Shaping a nanobody against the BON domain of DR_0888

We start with a nanobody that sits side-on against its target, the BON domain of the uncharacterized protein DR_0888 from Deinococcus radiodurans. Its framework covers a target helix, while CDR3 runs along the edge of a strand. All the structures and binding outcomes we discuss come from computation, and none from experiment.

Target sequence: FGKSTADRVKDAFKANPVLAPLGLEVQESRGTVKVTGEVARQSQIGLINAVAGGINGVKNIDVSGVTVLQ

Starting nanobody: EVQLVESGGGVVQPGGSLRLSCAASGFTFSDYSMYWYRQAAGIERELIASIDSDGDTDYVKSVKGRFTISRDNSENTMYLQMNSLRAEDTGLYYCAKQPDVKGDSPNVWDLKNGYWGQGTLVTVSS

The two are predicted to dock like this:
């Protein structure tokens, strides 16, 4: 078997030059991906959704644990 | 209803250029971030470029400097200018709209209402 959904999402964040430095934490259960950490601007929350949404098995994204600094 | 229609794909030689278009309808286009993804066979859809409602752009490393995302809010259309194309750029290209939030909870996003187009095929082959 391949990597877990959470691991594949985390790898996709690491491949994105905007998200990679942020060190975002990822957990997944039954297709809901929860992301925690900090971003520099509101548009980066949209980027988190967009990157994770491309990963097979992701049905919902919970960004309630992500804080926008500033 | 939300509709996204990609066009402009085709067959091109390495080093060539293509310009993709994404015609949008059914929502207030200027309020939303918009995205381009690509998907090679058997691989996940990779986000490659984004543009927010203010026109700020982000790119993945593999396309930065070669691809340019842009939008024309008066025409409800997003574009992807692809230059210096490589064989690894081959794939199905999708545009996508920023997902709507679920109910009154802006921190929970429902990807089942994420809106994908049908895709436009780009083939880079000599």
């Amino acid at each position: 078997f391949g990597k877990s959904t959470a691991d594949r999402v985390k790898d996709a964040f690491k491949a994105n030059p905007v998200l990679a430095p942020l060190g975002l934490e990822v957990q997944e259960s039954r297709g809901t991906v929860k992301v925690t950490g900090e971003v520099a601007r509101q548009s980066q929350i949209g980027l988190i959704n967009a990157v994770a949404g491309g990963i097979n098995g992701v049905k919902n994204i919970d960004v309630s644990g992500v804080t926008v600094l500033q | 209803e939300v509709q996204l229609v990609e066009s402009g794909g085709g067959v091109v030689q390495p080093g060539g250029s293509l310009r993709l278009s994404c015609a949008a309808s059914g929502f207030t286009f200027s309020d939303y971030s918009m995205y381009w993804y690509r998907q090679a066979a058997g691989i996940e859809r990779e986000l490659i470029a984004s543009i927010d409602s203010d026109g700020d752009t982000d790119y993945v490393k593999s396309v930065k400097g070669r691809f340019t995302i842009s939008r024309d809010n008066s025409e409800n259309t997003m574009y992807l200018q692809m230059n210096s194309l490589r064989a690894e750029d081959t794939g199905l290209y999708y545009c996508a709209k920023q997902p709507d939030v679920k109910g009154d909870s802006p921190n929970v996003w429902d990807l089942k209402n994420g809106y994908w187009g049908q895709g436009t095929l780009v083939t880079v082959s000599s």

Numbering is sequential along each chain, with no antibody scheme. Binder Tyr35, Tyr37 and Leu47 gather around Ala50 on the target helix, and binder Glu44 forms a salt bridge with target Arg8. In CDR3, Asn107 and Trp109 pair through their backbones with target Val63 and Ile61. We compare each variant with the parent sequence, meaning the best design up to that point.

1. P106G, N107G and D110R, all in CDR3, leave predicted binding about the same, so we keep the parent sequence. Gly107 gives up the asparagine's packing against target Val63 and Ser64 but retains the backbone hydrogen bond to Val63, which needs no side chain. Binder position 106 has no lasting contact, and 110 only grazes target Lys59 and Asn60 with either charge.

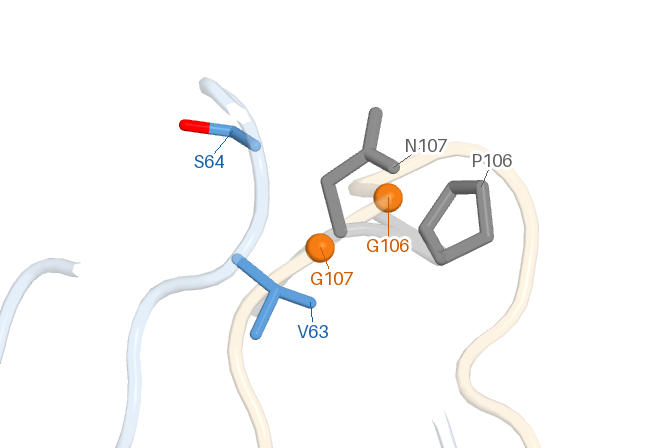
N107G and P106G are shown near target Val63 and Ser64, with old side chains gray, new ones orange and target residues blue. Each close-up shows one of several predicted models, with close polar atoms joined by dashes; only those that persist from model to model count as bonds in the text.

2. D58A, Q98L, D110R and L111V bring a large predicted gain, and this variant becomes the parent sequence. In CDR2, Ala58 loses a salt bridge to target Arg41 but stays against the nonpolar Val18 and Leu47 of the target. In CDR3, Leu98 reaches target Ala50, where glutamine had no stable contact. Val111 keeps the leucine's contacts with target Gly53 and Ile61, adds Val58 and Lys59, and pairs with the Lys59 backbone. A better hydrophobic match and longer backbone pairing are plausible causes, though we cannot credit any single mutation.

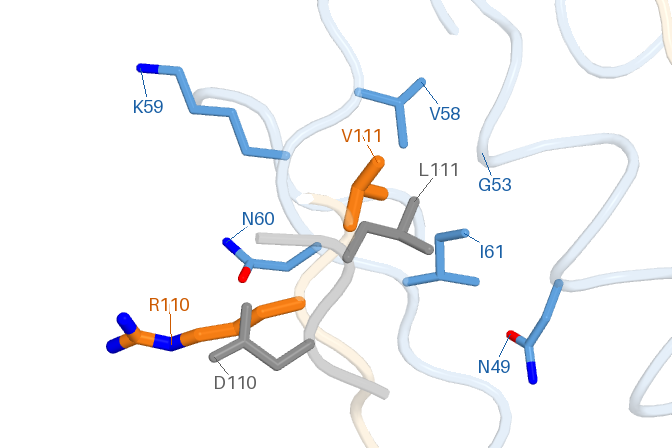
L111V and D110R appear with target Asn49, Gly53 and Val58 through Ile61.

3. With S105D, W109L and R110P in CDR3, the modelled interaction gets much weaker. Leu109 keeps the backbone bond to target Ile61 but lacks the tryptophan's packing there, and Asp105 loses a faint contact with target Gln42. Framework Arg45 also lets go of target Gly54. Pro110 skims the same residues as arginine, but its rigid ring may strain the paired stretch of CDR3.

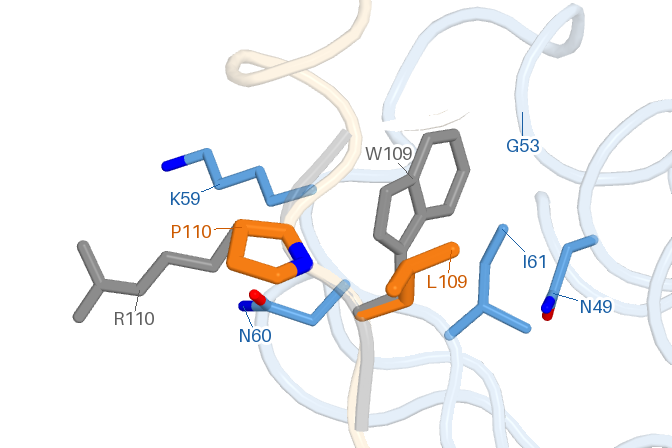
W109L and R110P are drawn with target Asn49, Gly53, Lys59, Asn60 and Ile61.

4. G103Q and S105F make no appreciable difference in silico. Both CDR3 positions originally brush target Gln42. Now Gln103 has no lasting contact, while Phe105 rests against target Gln42 and Ile45. Framework contacts with target Gly54 and Ala15 disappear, perhaps cancelling what the ring adds.

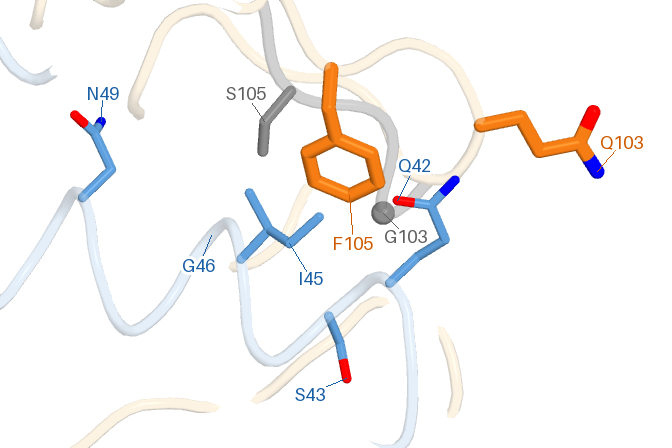
S105F and G103Q appear beside target Gln42, Ser43, Ile45, Gly46 and Asn49.

5. V108I on its own is expected to reduce affinity. The larger CDR3 side chain still meets target Asp62 and adds Asn60, but hydrogen bonds are lost from binder Tyr35 to target Gly46 and from binder Arg45 to target Gly54. The extra bulk may shift how the nanobody sits on the helix.

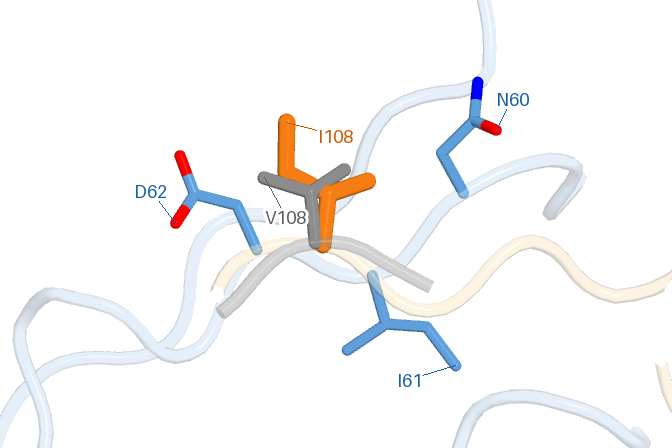
V108I is shown with target Asn60, Ile61 and Asp62.

6. The variant with P106G, N107G and W109L outperforms the parent sequence in silico and replaces it. Gly107 and Leu109 preserve the backbone bonds to target Val63 and Ile61 while shedding packing against Ser64 and Ile61, and Gly106 stays peripheral. These contacts do not explain the gain, although glycine might let the loop settle with less strain. Notice that all three mutations have appeared before, in variants that tied or lost, so context matters.

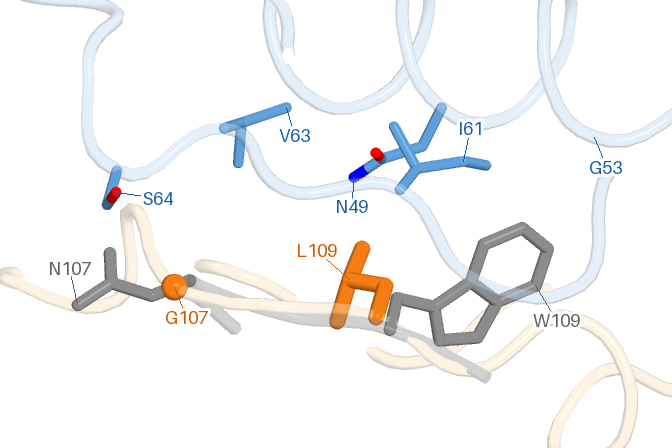
W109L and N107G appear with target Asn49, Gly53, Ile61, Val63 and Ser64.

7. V101Q, G106M and G107T produce a large predicted loss. In CDR3, Gln101 trades valine's hydrophobic contact with target Ile45 for a hydrogen bond to the backbone of Gly46. Met106 reaches target Gln42, and Thr107 adds a backbone bond with target Ser64. The new contacts may fail to repay the loss of nonpolar packing or of glycine's flexibility.

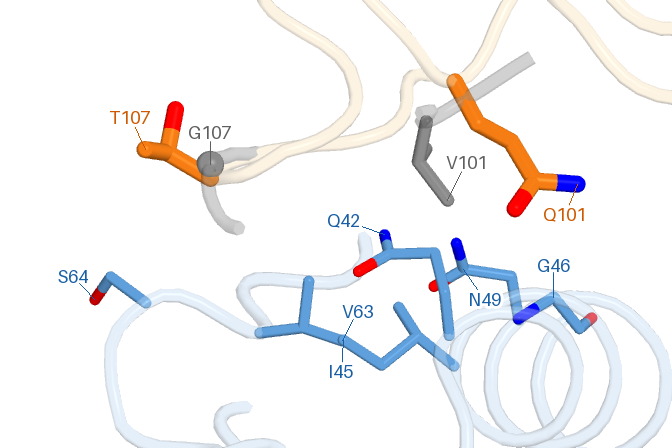
G107T and V101Q are drawn with target Gln42, Ile45, Gly46, Asn49, Val63 and Ser64.

8. After D52E and D56W in CDR2, modelled affinity is essentially unchanged. Glu52 reproduces the aspartate's salt bridge to target Arg41 and hydrogen bond to Ser43. Trp56 exchanges a salt bridge with target Arg41 for packing against that arginine and Val18, while binder Ala58 loses its hydrophobic contacts. It looks like an even trade.

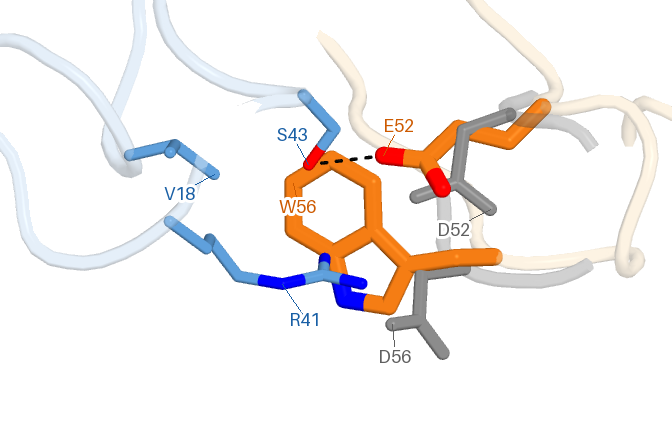
D52E and D56W are shown beside target Val18, Arg41 and Ser43.

9. K102F with L109I, both in CDR3, underperforms in silico. Phe102 makes fuller contact with target Gln42 than lysine does. Ile109 holds the backbone bond to target Ile61 but loses leucine's contact with Asn49. Branching close to the backbone may suit this position poorly, though either mutation could be responsible.

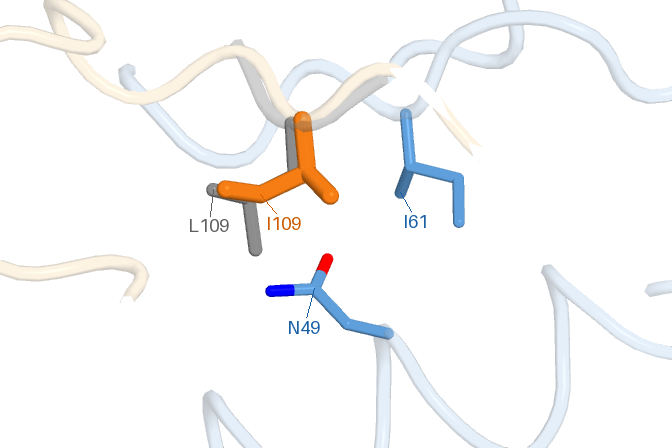
L109I appears with target Asn49 and Ile61.

10. Y59V, L98E and V108H are expected to reduce affinity sharply. The whole pose shifts. Glu98 loses leucine's contacts with target Asn49 and Ala50, plausibly because a charge is costly to bury against that helix. His108 only skims target Asp62, where valine sits snugly, and CDR2 position 59 remains marginal.

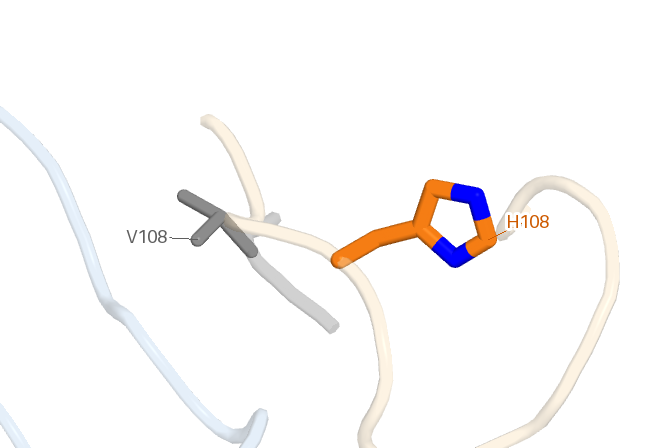
V108H is shown with the old binder laid onto the new pose, and no target residue near enough to draw.

11. Combining D54E, V101Y, G103P and V108I makes the modelled interaction far weaker. In CDR2, Glu54 loses the aspartate's salt bridge to target Arg41, suggesting that length matters as well as charge. Tyr101 keeps target Ile45 and adds Val63, Pro103 has no lasting contact, and Ile108 stays on target Asp62. Binder Tyr35 loses its hydrogen bond to the helix.

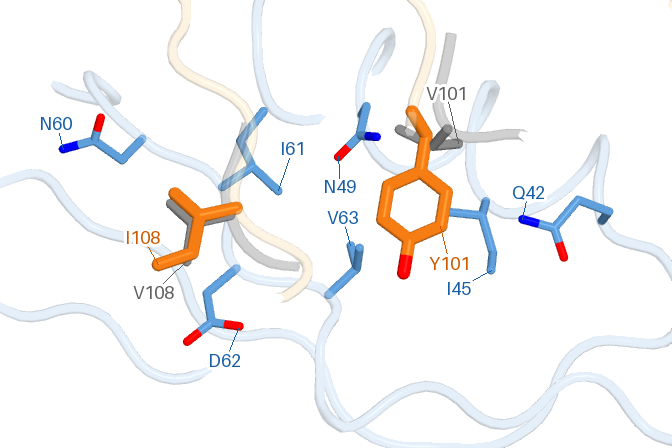
V101Y and V108I are drawn with target Gln42, Ile45, Asn49 and Asn60 through Val63.

12. V101Y, K102D, G103P and V108I give a predicted loss. The mutations shared with the previous variant make the same contacts, the Tyr35 bond goes again, and Asp102 loses a light touch on target Gln42. Retaining binder Asp54 may explain the milder setback, but K102D clouds that comparison.

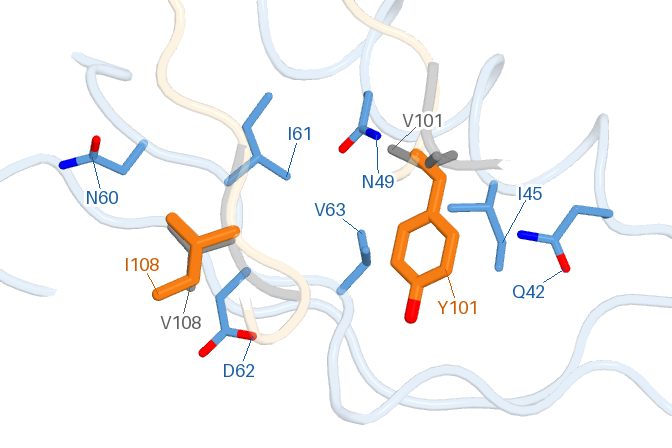
V101Y and V108I appear among target residues including Ile45, Asp62 and Val63.

13. Y32H alone is expected to enhance affinity, and we carry it forward. Neither tyrosine nor histidine at this CDR1 position makes a lasting contact with the target. The gain belongs to this mutation, yet the contacts offer no explanation.

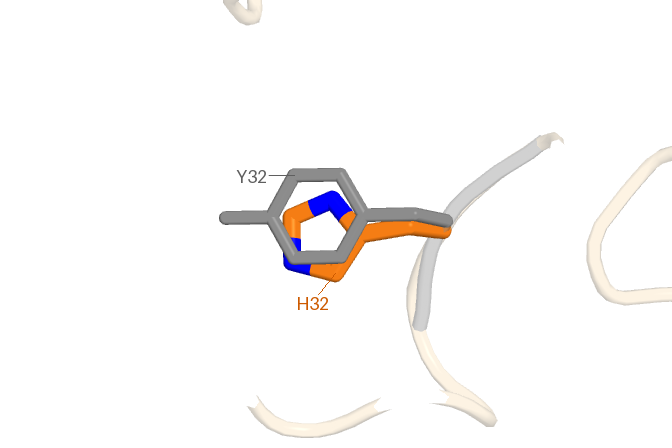
Y32H is shown with no target residue close enough to draw.

14. With V108I and L109I, the modelled interaction gets weaker. Ile108 still meets target Asp62, and Ile109 keeps both the contact with target Asn49 and the backbone bond to Ile61. Losing Asn49 therefore cannot be a general explanation for the setbacks involving L109I, and a subtler problem of shape is possible.

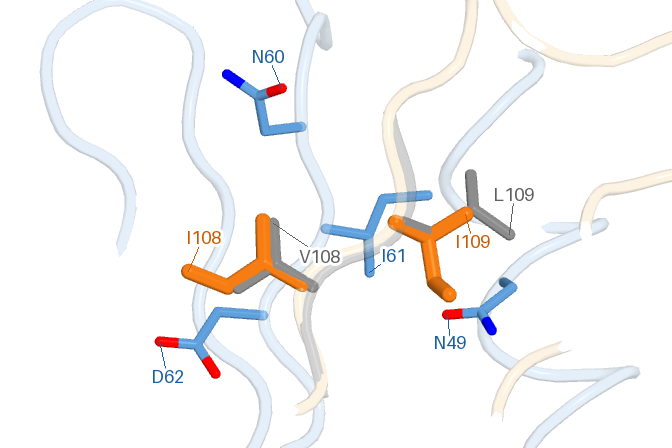
L109I and V108I are drawn beside target Asn49, Asn60, Ile61 and Asp62.

15. V108I and G114I yield a predicted gain, and we keep both. Ile108 contacts target Asp62 as valine does, while Ile114, at the end of CDR3, just reaches target Gly53. Binder Tyr35 and Leu98 close in on target Gly46, and binder Arg45 regains its backbone bond to target Gly54. Since V108I alone underperformed, G114I is the likelier contributor, but that test used an earlier parent sequence and G114I is never tried alone.

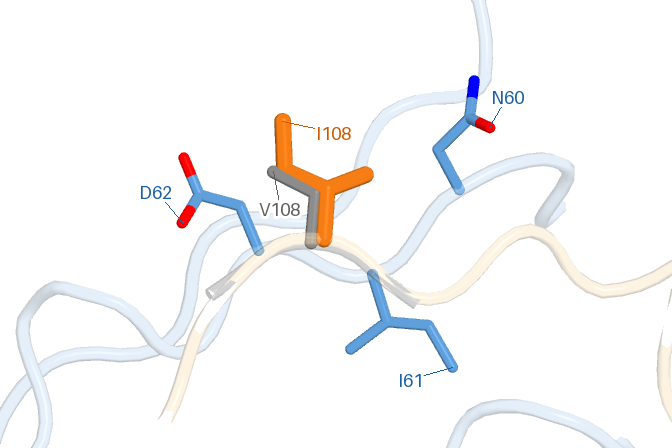
V108I appears next to target Asn60, Ile61 and Asp62.

This last variant is the best overall, with a confidently modelled interface and a large predicted gain over the start. It carries Y32H, D58A, Q98L, P106G, N107G, V108I, W109L, D110R, L111V and G114I.

Final nanobody: EVQLVESGGGVVQPGGSLRLSCAASGFTFSDHSMYWYRQAAGIERELIASIDSDGDTAYVKSVKGRFTISRDNSENTMYLQMNSLRAEDTGLYYCAKLPDVKGDSGGILRVKNIYWGQGTLVTVSS

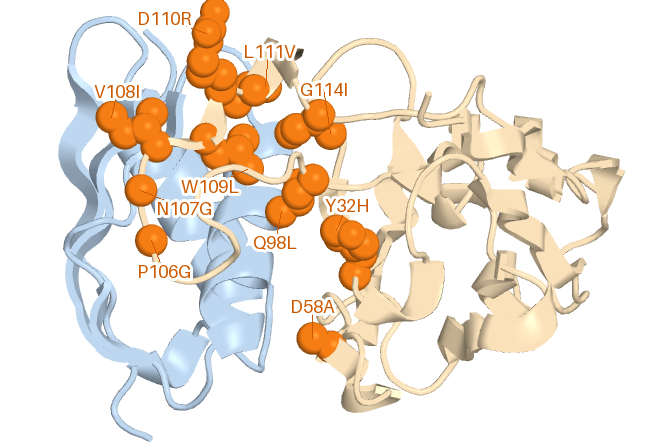
The whole final complex has the target in pale blue and the binder in pale orange, with side chains that differ from the start as orange spheres.

So what does this target want? The predictions favor a CDR3 whose backbone pairs with target Val63, Ile61 and Lys59, using glycine at binder position 107, leucine at 109 and a compact valine at 111. They favor aromatic and aliphatic cover around target Ala50, from binder Tyr35, Tyr37, Leu47 and Leu98, and a small nonpolar residue at 58. Around that core, binder Asp52, Asp54 and Asp56 meet target Arg41, binder Glu44 meets target Arg8, and binder Lys61 bonds to the backbone of target Lys14 and Ala15. His32, Gly106 and Ile114 belong to the favored design despite little or no direct contact.

The predictions lean against a charge at binder position 98, isoleucine at 109, proline at 110, lengthening Asp54, replacing Val101 with glutamine or tyrosine, and enlarging the glycines at 106 and 107, though all these warnings come from combined mutations. Extra bulk at 108 appears to depend on its partners. Above all, they favor keeping the nanobody well seated on the helix, since new CDR3 contacts often bring no predicted benefit when contacts there slip.